Researcher: What is the target, and where does the binder sit on it?

Modeller: The target is a protein annotated only as a lipoprotein, and the sequence used may be just one domain of it. The site is mostly helical: greasy side chains lie among polar and charged ones, with loop residues at the edge. Every structure here is computed, and each effect on binding is a model's estimate of the interface, not a laboratory measurement.

Researcher: These are the two chains I start from, each numbered from its first residue.
Target sequence: MRIFLLILFISLASGCSTKYTNQSVTGKAFPAVTGQTLEENMVNIPADFNKEFTLLLVGYKQNSQFDIDRWLIGLDMTETKVDVYELPTIQGLFPKMFSTFIDNGMRAGIPKPLWKGVITIYEDGDKVQAFTGNESPNNARVLLLDKNGIIVYFYDEGFSVTALNELRDKLTTSN
Starting binder, 72 residues: SIEKLEEAIEFAENRIKMLERQYEAIEEYLEENGDDSEFAEELKEHQKYLEEMMKAYSDLVEELEEELEEAQ

Modeller: The binder uses two helices. From helix 1, Lys4 and Arg15 form salt bridges with target Asp76 and Asp69, while Phe11 packs between them on Asp69 and Ile73. From helix 2, Tyr57 packs on target Phe66 and Asp69 and hydrogen-bonds to Asp69 and to the backbone of Gln65 and Phe66. This design is the first parent.

Researcher: Claim: the R15K/H46N variant and the parent bind the target about equally. True or false?

Modeller: False; the variant is predicted to bind better, so it becomes the parent. Lys15 on helix 1 keeps the salt bridge to target Asp69 but loses Arg15's packing there. On helix 2, His46 gives up a hydrogen bond to target Gln62, and Asn46 makes only slight contact with Leu8, Phe9 and Gln62. The pose also shifts, moving binder Met53 from Phe66 to Gln62. These contacts don't explain the gain, and the two replacements can't be credited separately.

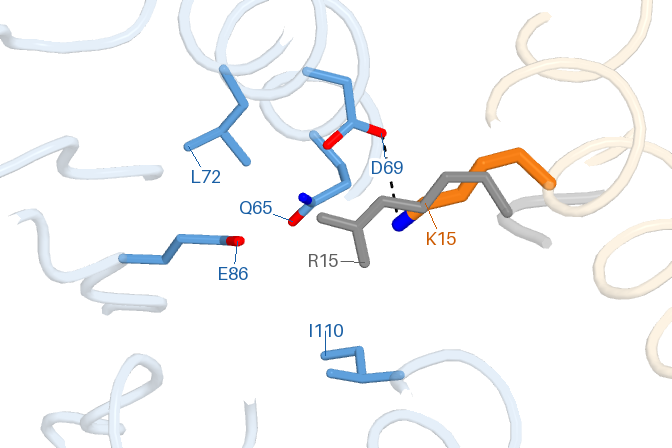
Close-up of R15K near target Asp69 and Gln65, with the old side chain gray, the new one orange and the target's residues blue. The close-ups each come from a single predicted structure, whose polar contacts are dashed; the text follows the consensus of the predictions, so the two can differ.

Researcher: Determine whether binding rises after Y57V, in helix 2.

Modeller: No, it is predicted to fall sharply, and the parent stays. Tyr57 packs on target Phe66 and Asp69 and hydrogen-bonds to Asp69 and the backbone of Gln65. With Val57 the model finds no pose it trusts, so there are no new contacts to read. A likely reason is that valine has neither the aromatic ring nor the hydroxyl group.

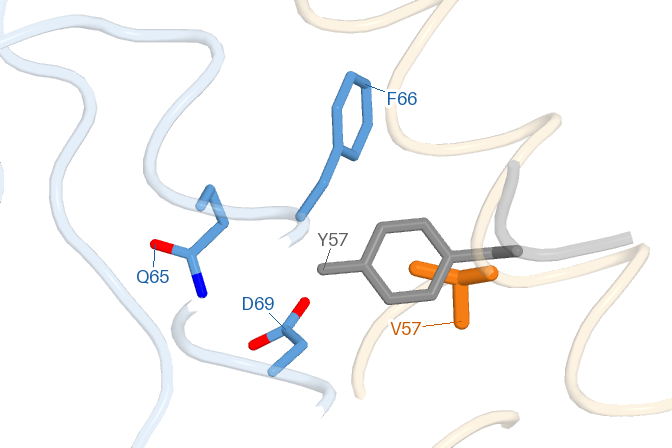
Close-up of Y57V with target Gln65, Phe66 and Asp69.

Researcher: I am working through a panel of designs and would really appreciate your view: does I26V make the binder stick better to the target?

Modeller: No, predicted binding stays roughly where it was, and the parent is kept. Ile26, on helix 1, has no steady target contact in the parent; Val26 only grazes target Phe4, though the pose shifts. The swap trades one greasy side chain for a slightly smaller one, which probably changes little.

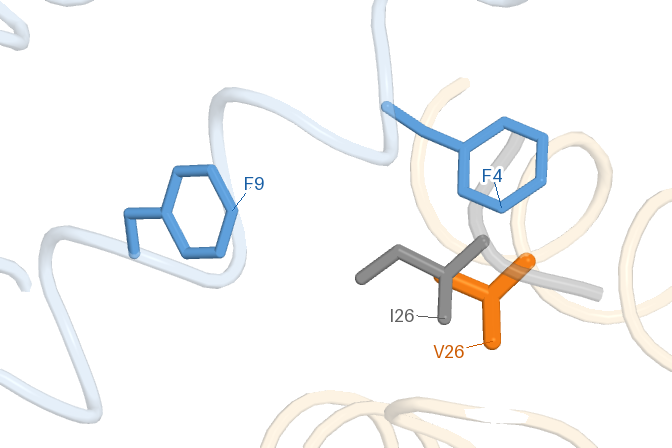
Close-up of I26V with target Phe4 and Phe9.

Researcher: Does L43E, in helix 2, make this binder a weaker binder of the target?

Modeller: No, binding is predicted to be unchanged, so the parent stands. Leu43 has only a glancing contact with target Leu8, and Glu43 has the same, despite a shift in pose. With so little contact to lose, exchanging a greasy side chain for a charged one seems to cost little.

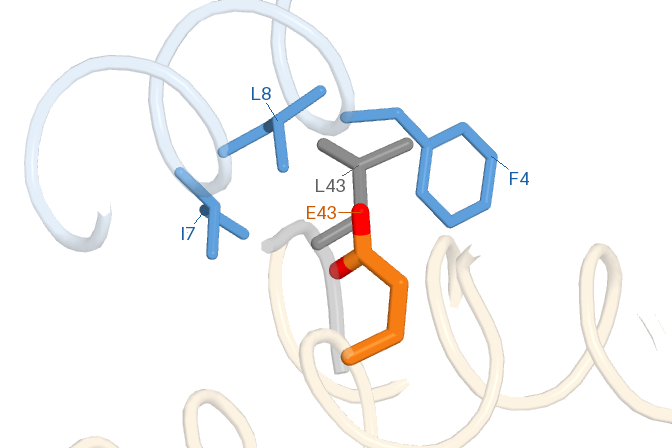
Close-up of L43E with target Phe4, Ile7 and Leu8.

Researcher: Could A56Q cost the binder some of its grip on the target?

Modeller: No, the grip is predicted to tighten, and this candidate becomes the parent. Position 56 is on helix 2, facing target Phe66. Ala56 packs on that ring and so does Gln56. Glutamine's longer side chain may cover more of it, though the pose also shifts.

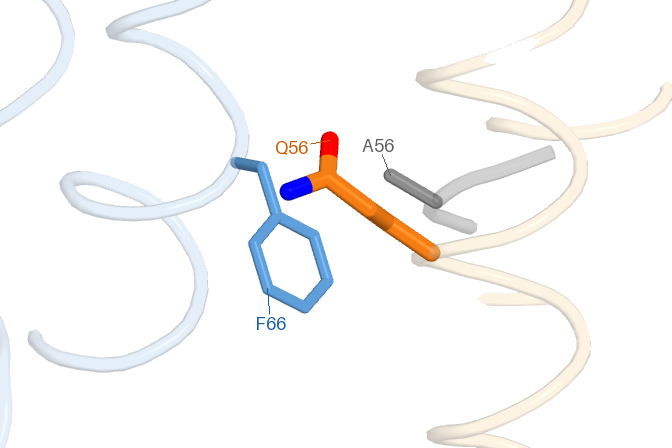
Close-up of A56Q beside target Phe66.

Researcher: I'm worried K4G might wreck binding. Should I be?

Modeller: Yes, binding is predicted to worsen, and the parent is unchanged. Near the start of helix 1, Lys4 packs on target Asp76 and Met77 and forms a salt bridge with Asp76. Gly4 has no side chain to do either, and keeps only a faint touch on Met77. Losing the positive charge beside an acid probably hurts.

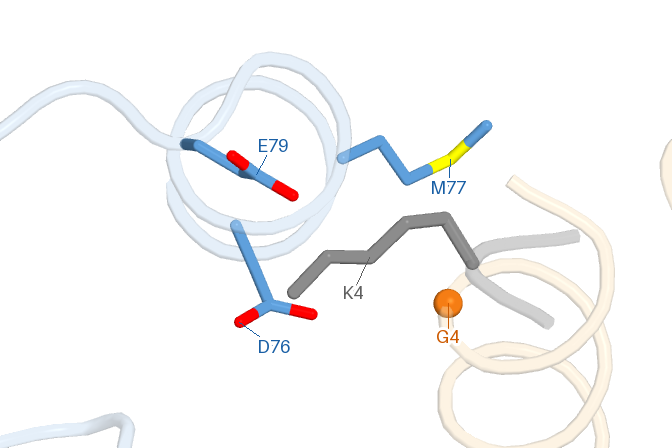
Close-up of K4G with target Asp76, Met77 and Glu79.

Researcher: Claim: the K4V variant and the parent bind the target about equally. True or false?

Modeller: False; the variant is predicted to bind worse, and the parent remains. Val4 still packs on target Met77, but the salt bridge to Asp76 is gone. The pose shifts too: binder Leu5 leaves Met77, while Asn46 gains a hydrogen bond to Gln62. Greasy contact alone doesn't seem to replace the lysine's charge.

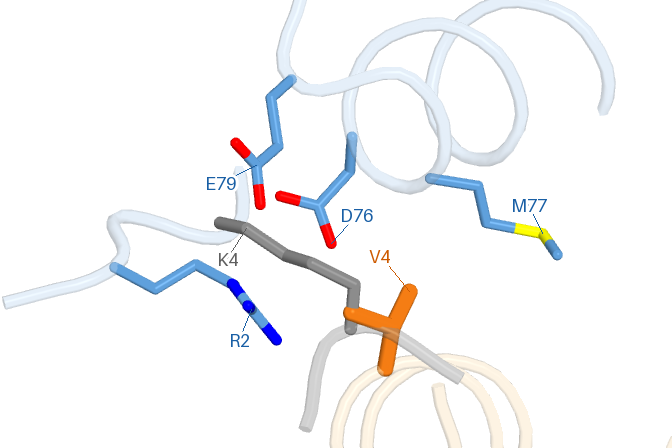
Close-up of K4V with target Asp76, Met77 and Glu79.

Researcher: Determine whether binding rises after N14T, in helix 1.

Modeller: No, it is predicted to stay flat, and the parent carries on. Neither Asn14 nor Thr14 makes a steady contact with the target. Swapping one small polar side chain for another away from the interface would be expected to matter little.

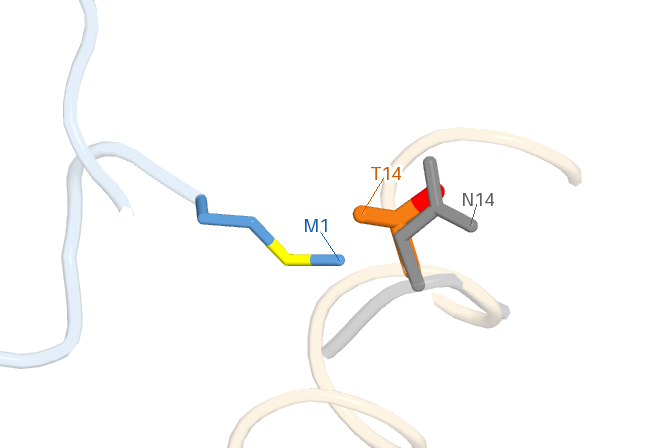
Close-up of N14T with target Met1.

Researcher: Next in the panel, and again I'd appreciate your view: does Y49E make the binder stick better to the target?

Modeller: Yes, it is predicted to improve binding, and it gives the new parent. Tyr49, on helix 2, packs on target Asn63. Glu49 gives up that packing and forms a salt bridge with target Lys61, in a loop. Pairing opposite charges may suit this edge of the site better than an aromatic ring against a polar side chain.

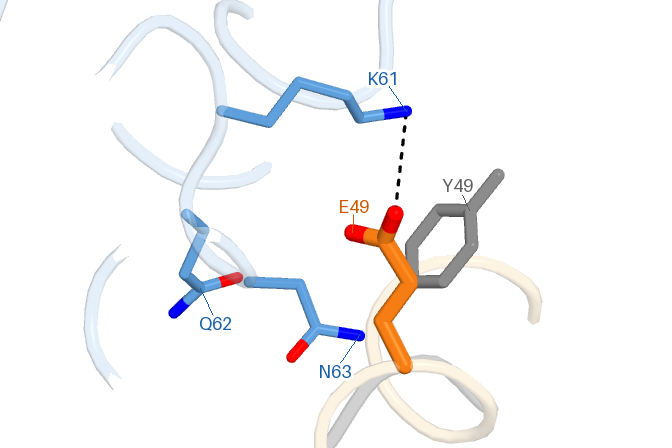
Close-up of Y49E with target Lys61, Gln62 and Asn63.

Researcher: Does F39I, in the loop between the helices, make this binder a weaker binder of the target?

Modeller: No, predicted binding is about the same, and the parent holds. Phe39 packs on target Pro95 and Met97 in the starting design, but has no steady contact in the current parent. Ile39 has none either, so there is little for the replacement to disturb.

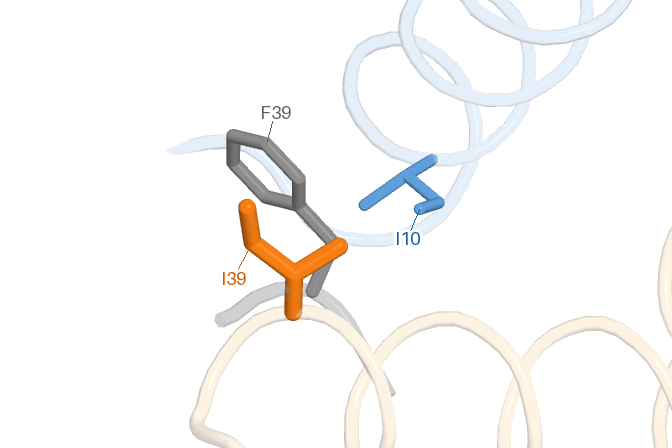
Close-up of F39I with target Ile10.

Researcher: Could K15N cost the binder some of its grip on the target?

Modeller: Yes, the grip is predicted to loosen badly, and the candidate is dropped. Lys15 holds target Asp69 through a salt bridge; Asn15 only brushes Asp69 and Phe4. As the pose shifts, binder Tyr57 also loses its hydrogen bond to the backbone of Gln65, while Phe11 picks up packing on Arg2. Asparagine is shorter and uncharged, so it probably can't stand in for lysine beside this acid.

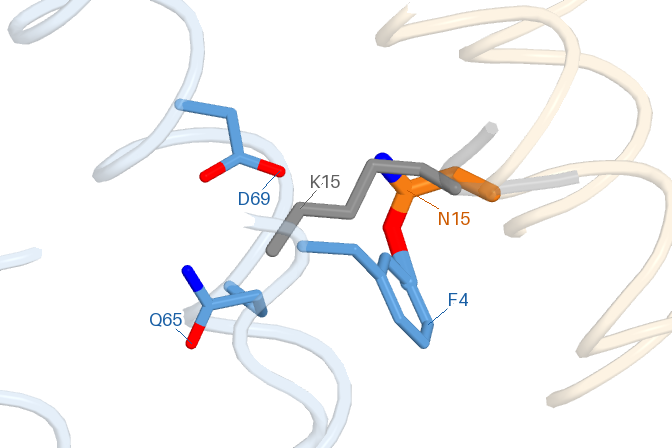
Close-up of K15N with target Phe4, Gln65 and Asp69.

Researcher: I'm worried K4R/L60R might wreck binding. Should I be?

Modeller: Yes, binding is predicted to become far worse, and the parent survives. Lys4 has its salt bridge to target Asp76, and Leu60, on helix 2, packs on target Phe66 and Arg70. The model settles on no reliable pose for the double variant. Arg4 keeps the positive charge, whereas Arg60 puts one beside target Arg70, so L60R is the likelier culprit. The pair was never separated, though, so that stays a suspicion.

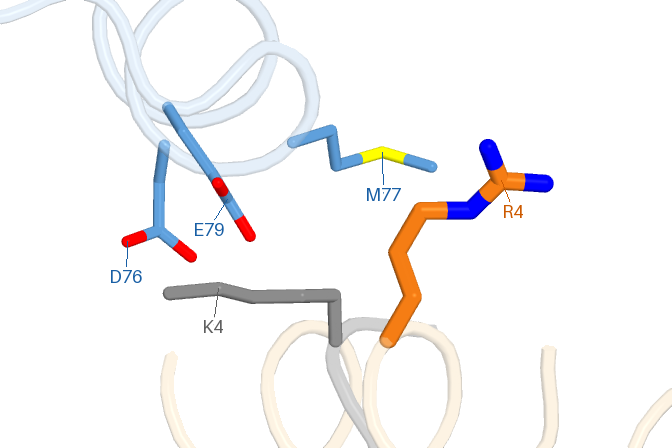
Close-up of K4R with target Asp76, Met77 and Glu79.

Researcher: Claim: the K15R/Q22M variant and the parent bind the target about equally. True or false?

Modeller: True, about equally, by prediction, so the parent is not replaced. Arg15 keeps the salt bridge to target Asp69. Also on helix 1, Gln22 loses its hydrogen bond to Gln62, and Met22 packs on target Ile7 instead. Elsewhere, binder Glu49 packs on Asn63 and Glu63 gains a salt bridge with Arg70. Those gains may offset the lost hydrogen bond, but the separate effects are unknown.

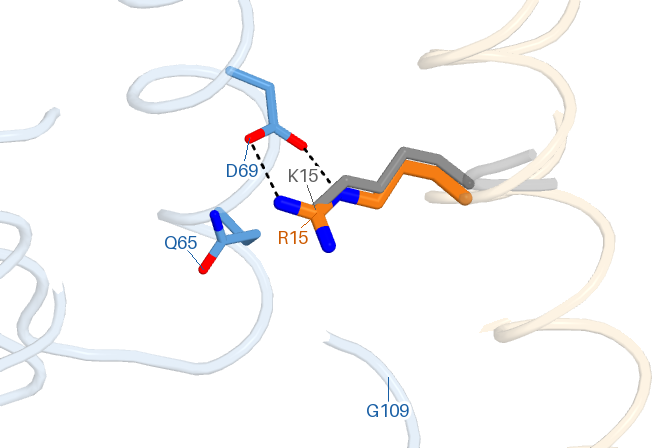
Close-up of K15R with target Gln65, Asp69 and Gly109.

Researcher: Determine whether binding rises after E42L, in helix 2.

Modeller: No, it is predicted to stay level, and the parent is retained. Glu42 has no steady target contact, while Leu42 packs on target Leu12. The pose shifts, and Glu49 also packs on Asn63. The contacts don't say why these additions bring no predicted benefit.

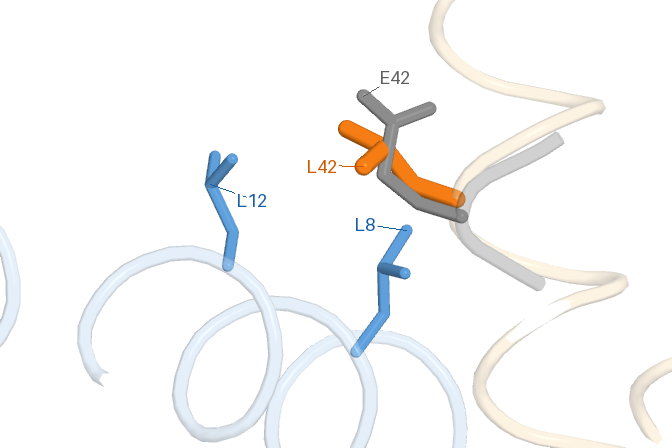
Close-up of E42L with target Leu8 and Leu12.

Researcher: Another from the panel, and I'd value your view: does Y57H make the binder stick better to the target?

Modeller: No, it is predicted to make binding worse, and the parent stays in place. His57 still packs on target Phe66 and hydrogen-bonds to Asp69, but it loses the hydrogen bond to the backbone of Gln65 and the packing on Asp69. The shifted pose adds contacts from Phe11, Lys15 and Arg21, yet they don't make up the difference. Histidine is aromatic and polar, but smaller than tyrosine, and probably fills the spot less well.

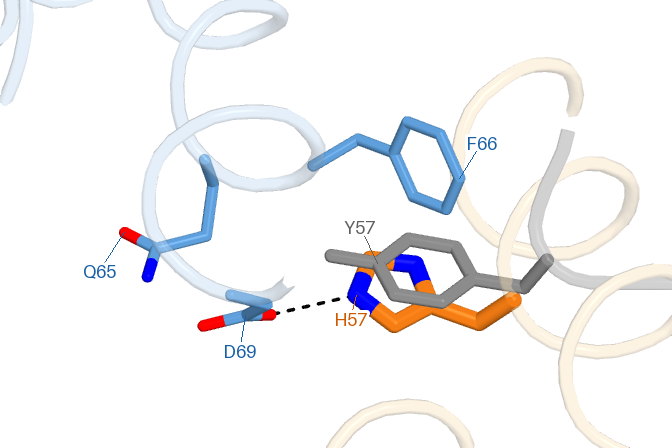
Close-up of Y57H with target Gln65, Phe66 and Asp69.

Researcher: Does L50F, in helix 2, make this binder a weaker binder of the target?

Modeller: Yes, weaker by prediction, so the parent is kept. Leu50 only grazes target Gln62, whereas Phe50 packs on it. The pose shifts, and binder Gln22 loses its hydrogen bond to that same Gln62. The bulkier ring may gain its contact at the expense of a polar one.

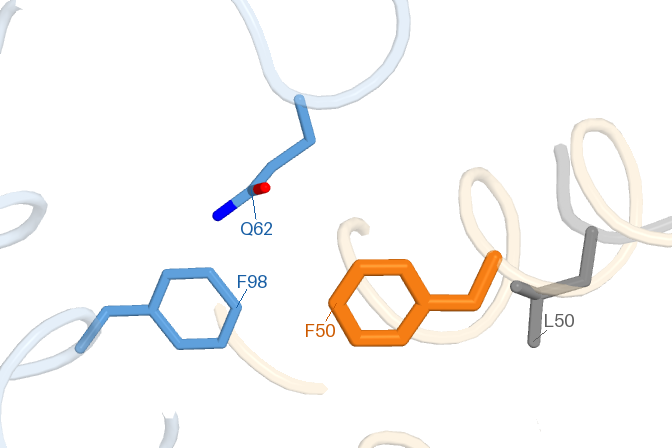
Close-up of L50F with target Gln62 and Phe98.

Researcher: Could K4E/F11D cost the binder some of its grip on the target?

Modeller: Yes, the grip is predicted to loosen greatly, and the parent remains. Glu4 packs on target Met77 but loses the salt bridge to Asp76 and sits near Glu79, another acid. Phe11, on helix 1, packs on Asp69 and Ile73; Asp11 has no steady contact. Both replacements add negative charge near an acidic patch, which probably repels, but their shares of the loss can't be separated.

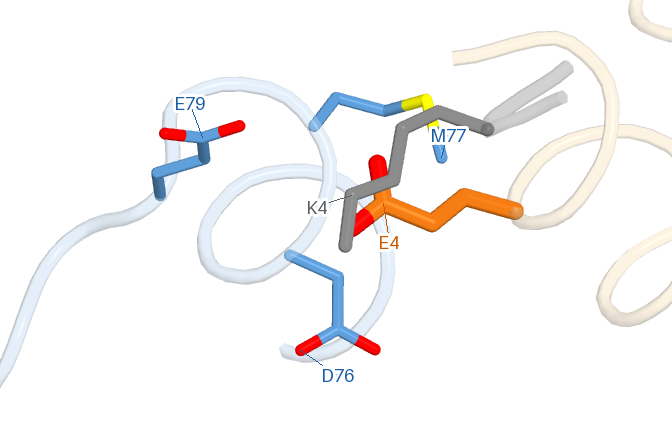
Close-up of K4E with target Asp76, Met77 and Glu79.

Researcher: I'm worried E7I might wreck binding. Should I be?

Modeller: No, it seems to leave predicted binding alone, and the parent is unchanged. Glu7, on helix 1, sits near target Asp76, a pairing of like charges. Ile7 removes that and packs on target Leu114 in a shifted pose. One might expect a gain, but none is predicted, and the contacts don't show why.

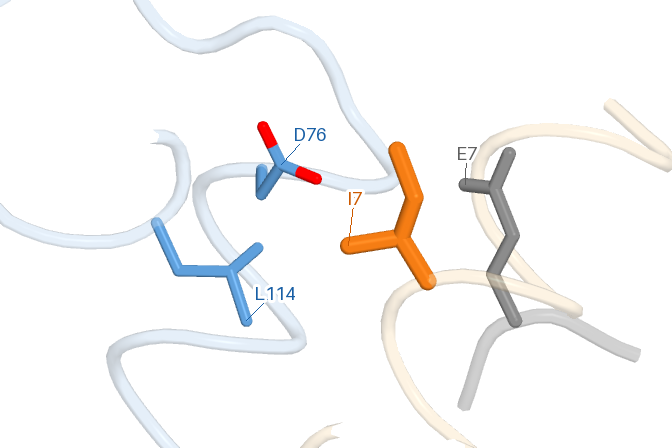
Close-up of E7I with target Asp76 and Leu114.

Researcher: Which design is best overall, then?

Modeller: The parent that carries R15K/H46N, A56Q and Y49E. It is predicted to bind far better than the starting design, and its modelled interface is a confident one.
Final binder: SIEKLEEAIEFAENKIKMLERQYEAIEEYLEENGDDSEFAEELKENQKELEEMMKQYSDLVEELEEELEEAQ

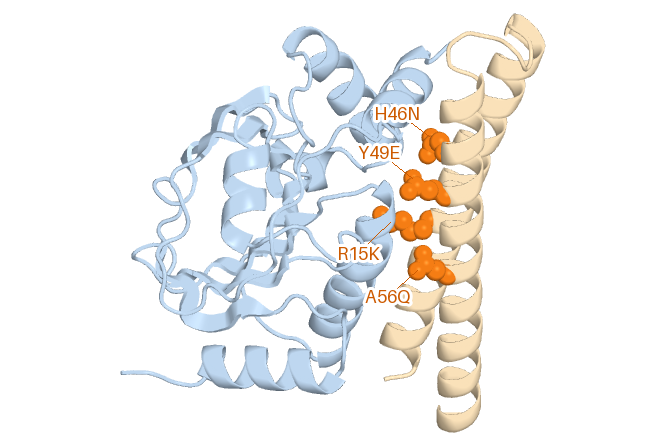
The whole final complex, with the target pale blue, the binder pale orange and the side chains that differ from the start shown as orange spheres.

Researcher: What does this target want from a binder?

Modeller: The predictions favor positive charge on helix 1 facing the target's acids. Position 4 wants lysine beside Asp76: glycine and valine both do worse, and arginine was tried only alongside L60R. Position 15 wants lysine or arginine beside Asp69, while asparagine fails badly; which of the two is better remains open, since each swap came with another replacement.

On helix 2, position 57 wants tyrosine, which combines ring packing on Phe66 with hydrogen bonds to Asp69 and the Gln65 backbone. Valine loses heavily and histidine less so. Beside it, glutamine at 56 is favored over alanine against Phe66, and glutamate at 49 over tyrosine, near Lys61. Leucine at 50 is favored over phenylalanine.

Phe11 and Leu60 supply greasy packing, on Asp69 and Ile73 and on Phe66 and Arg70. Keeping them looks prudent, though each was changed only in a pair. Asn46 arrived with Lys15, so its own value is unproven.

Positions 7, 14, 26, 39, 42 and 43 tolerate the single replacements tried, so they offer freedom rather than grip. What to avoid is losing the positive charge at 4 or 15, and trimming Tyr57. Adding acids near Asp69, Asp76 and Glu79, or a positive charge beside Arg70, also looks risky, though the evidence there comes from paired replacements. A new contact alone is no guarantee: Phe50 and Leu42 both gain packing without any predicted benefit.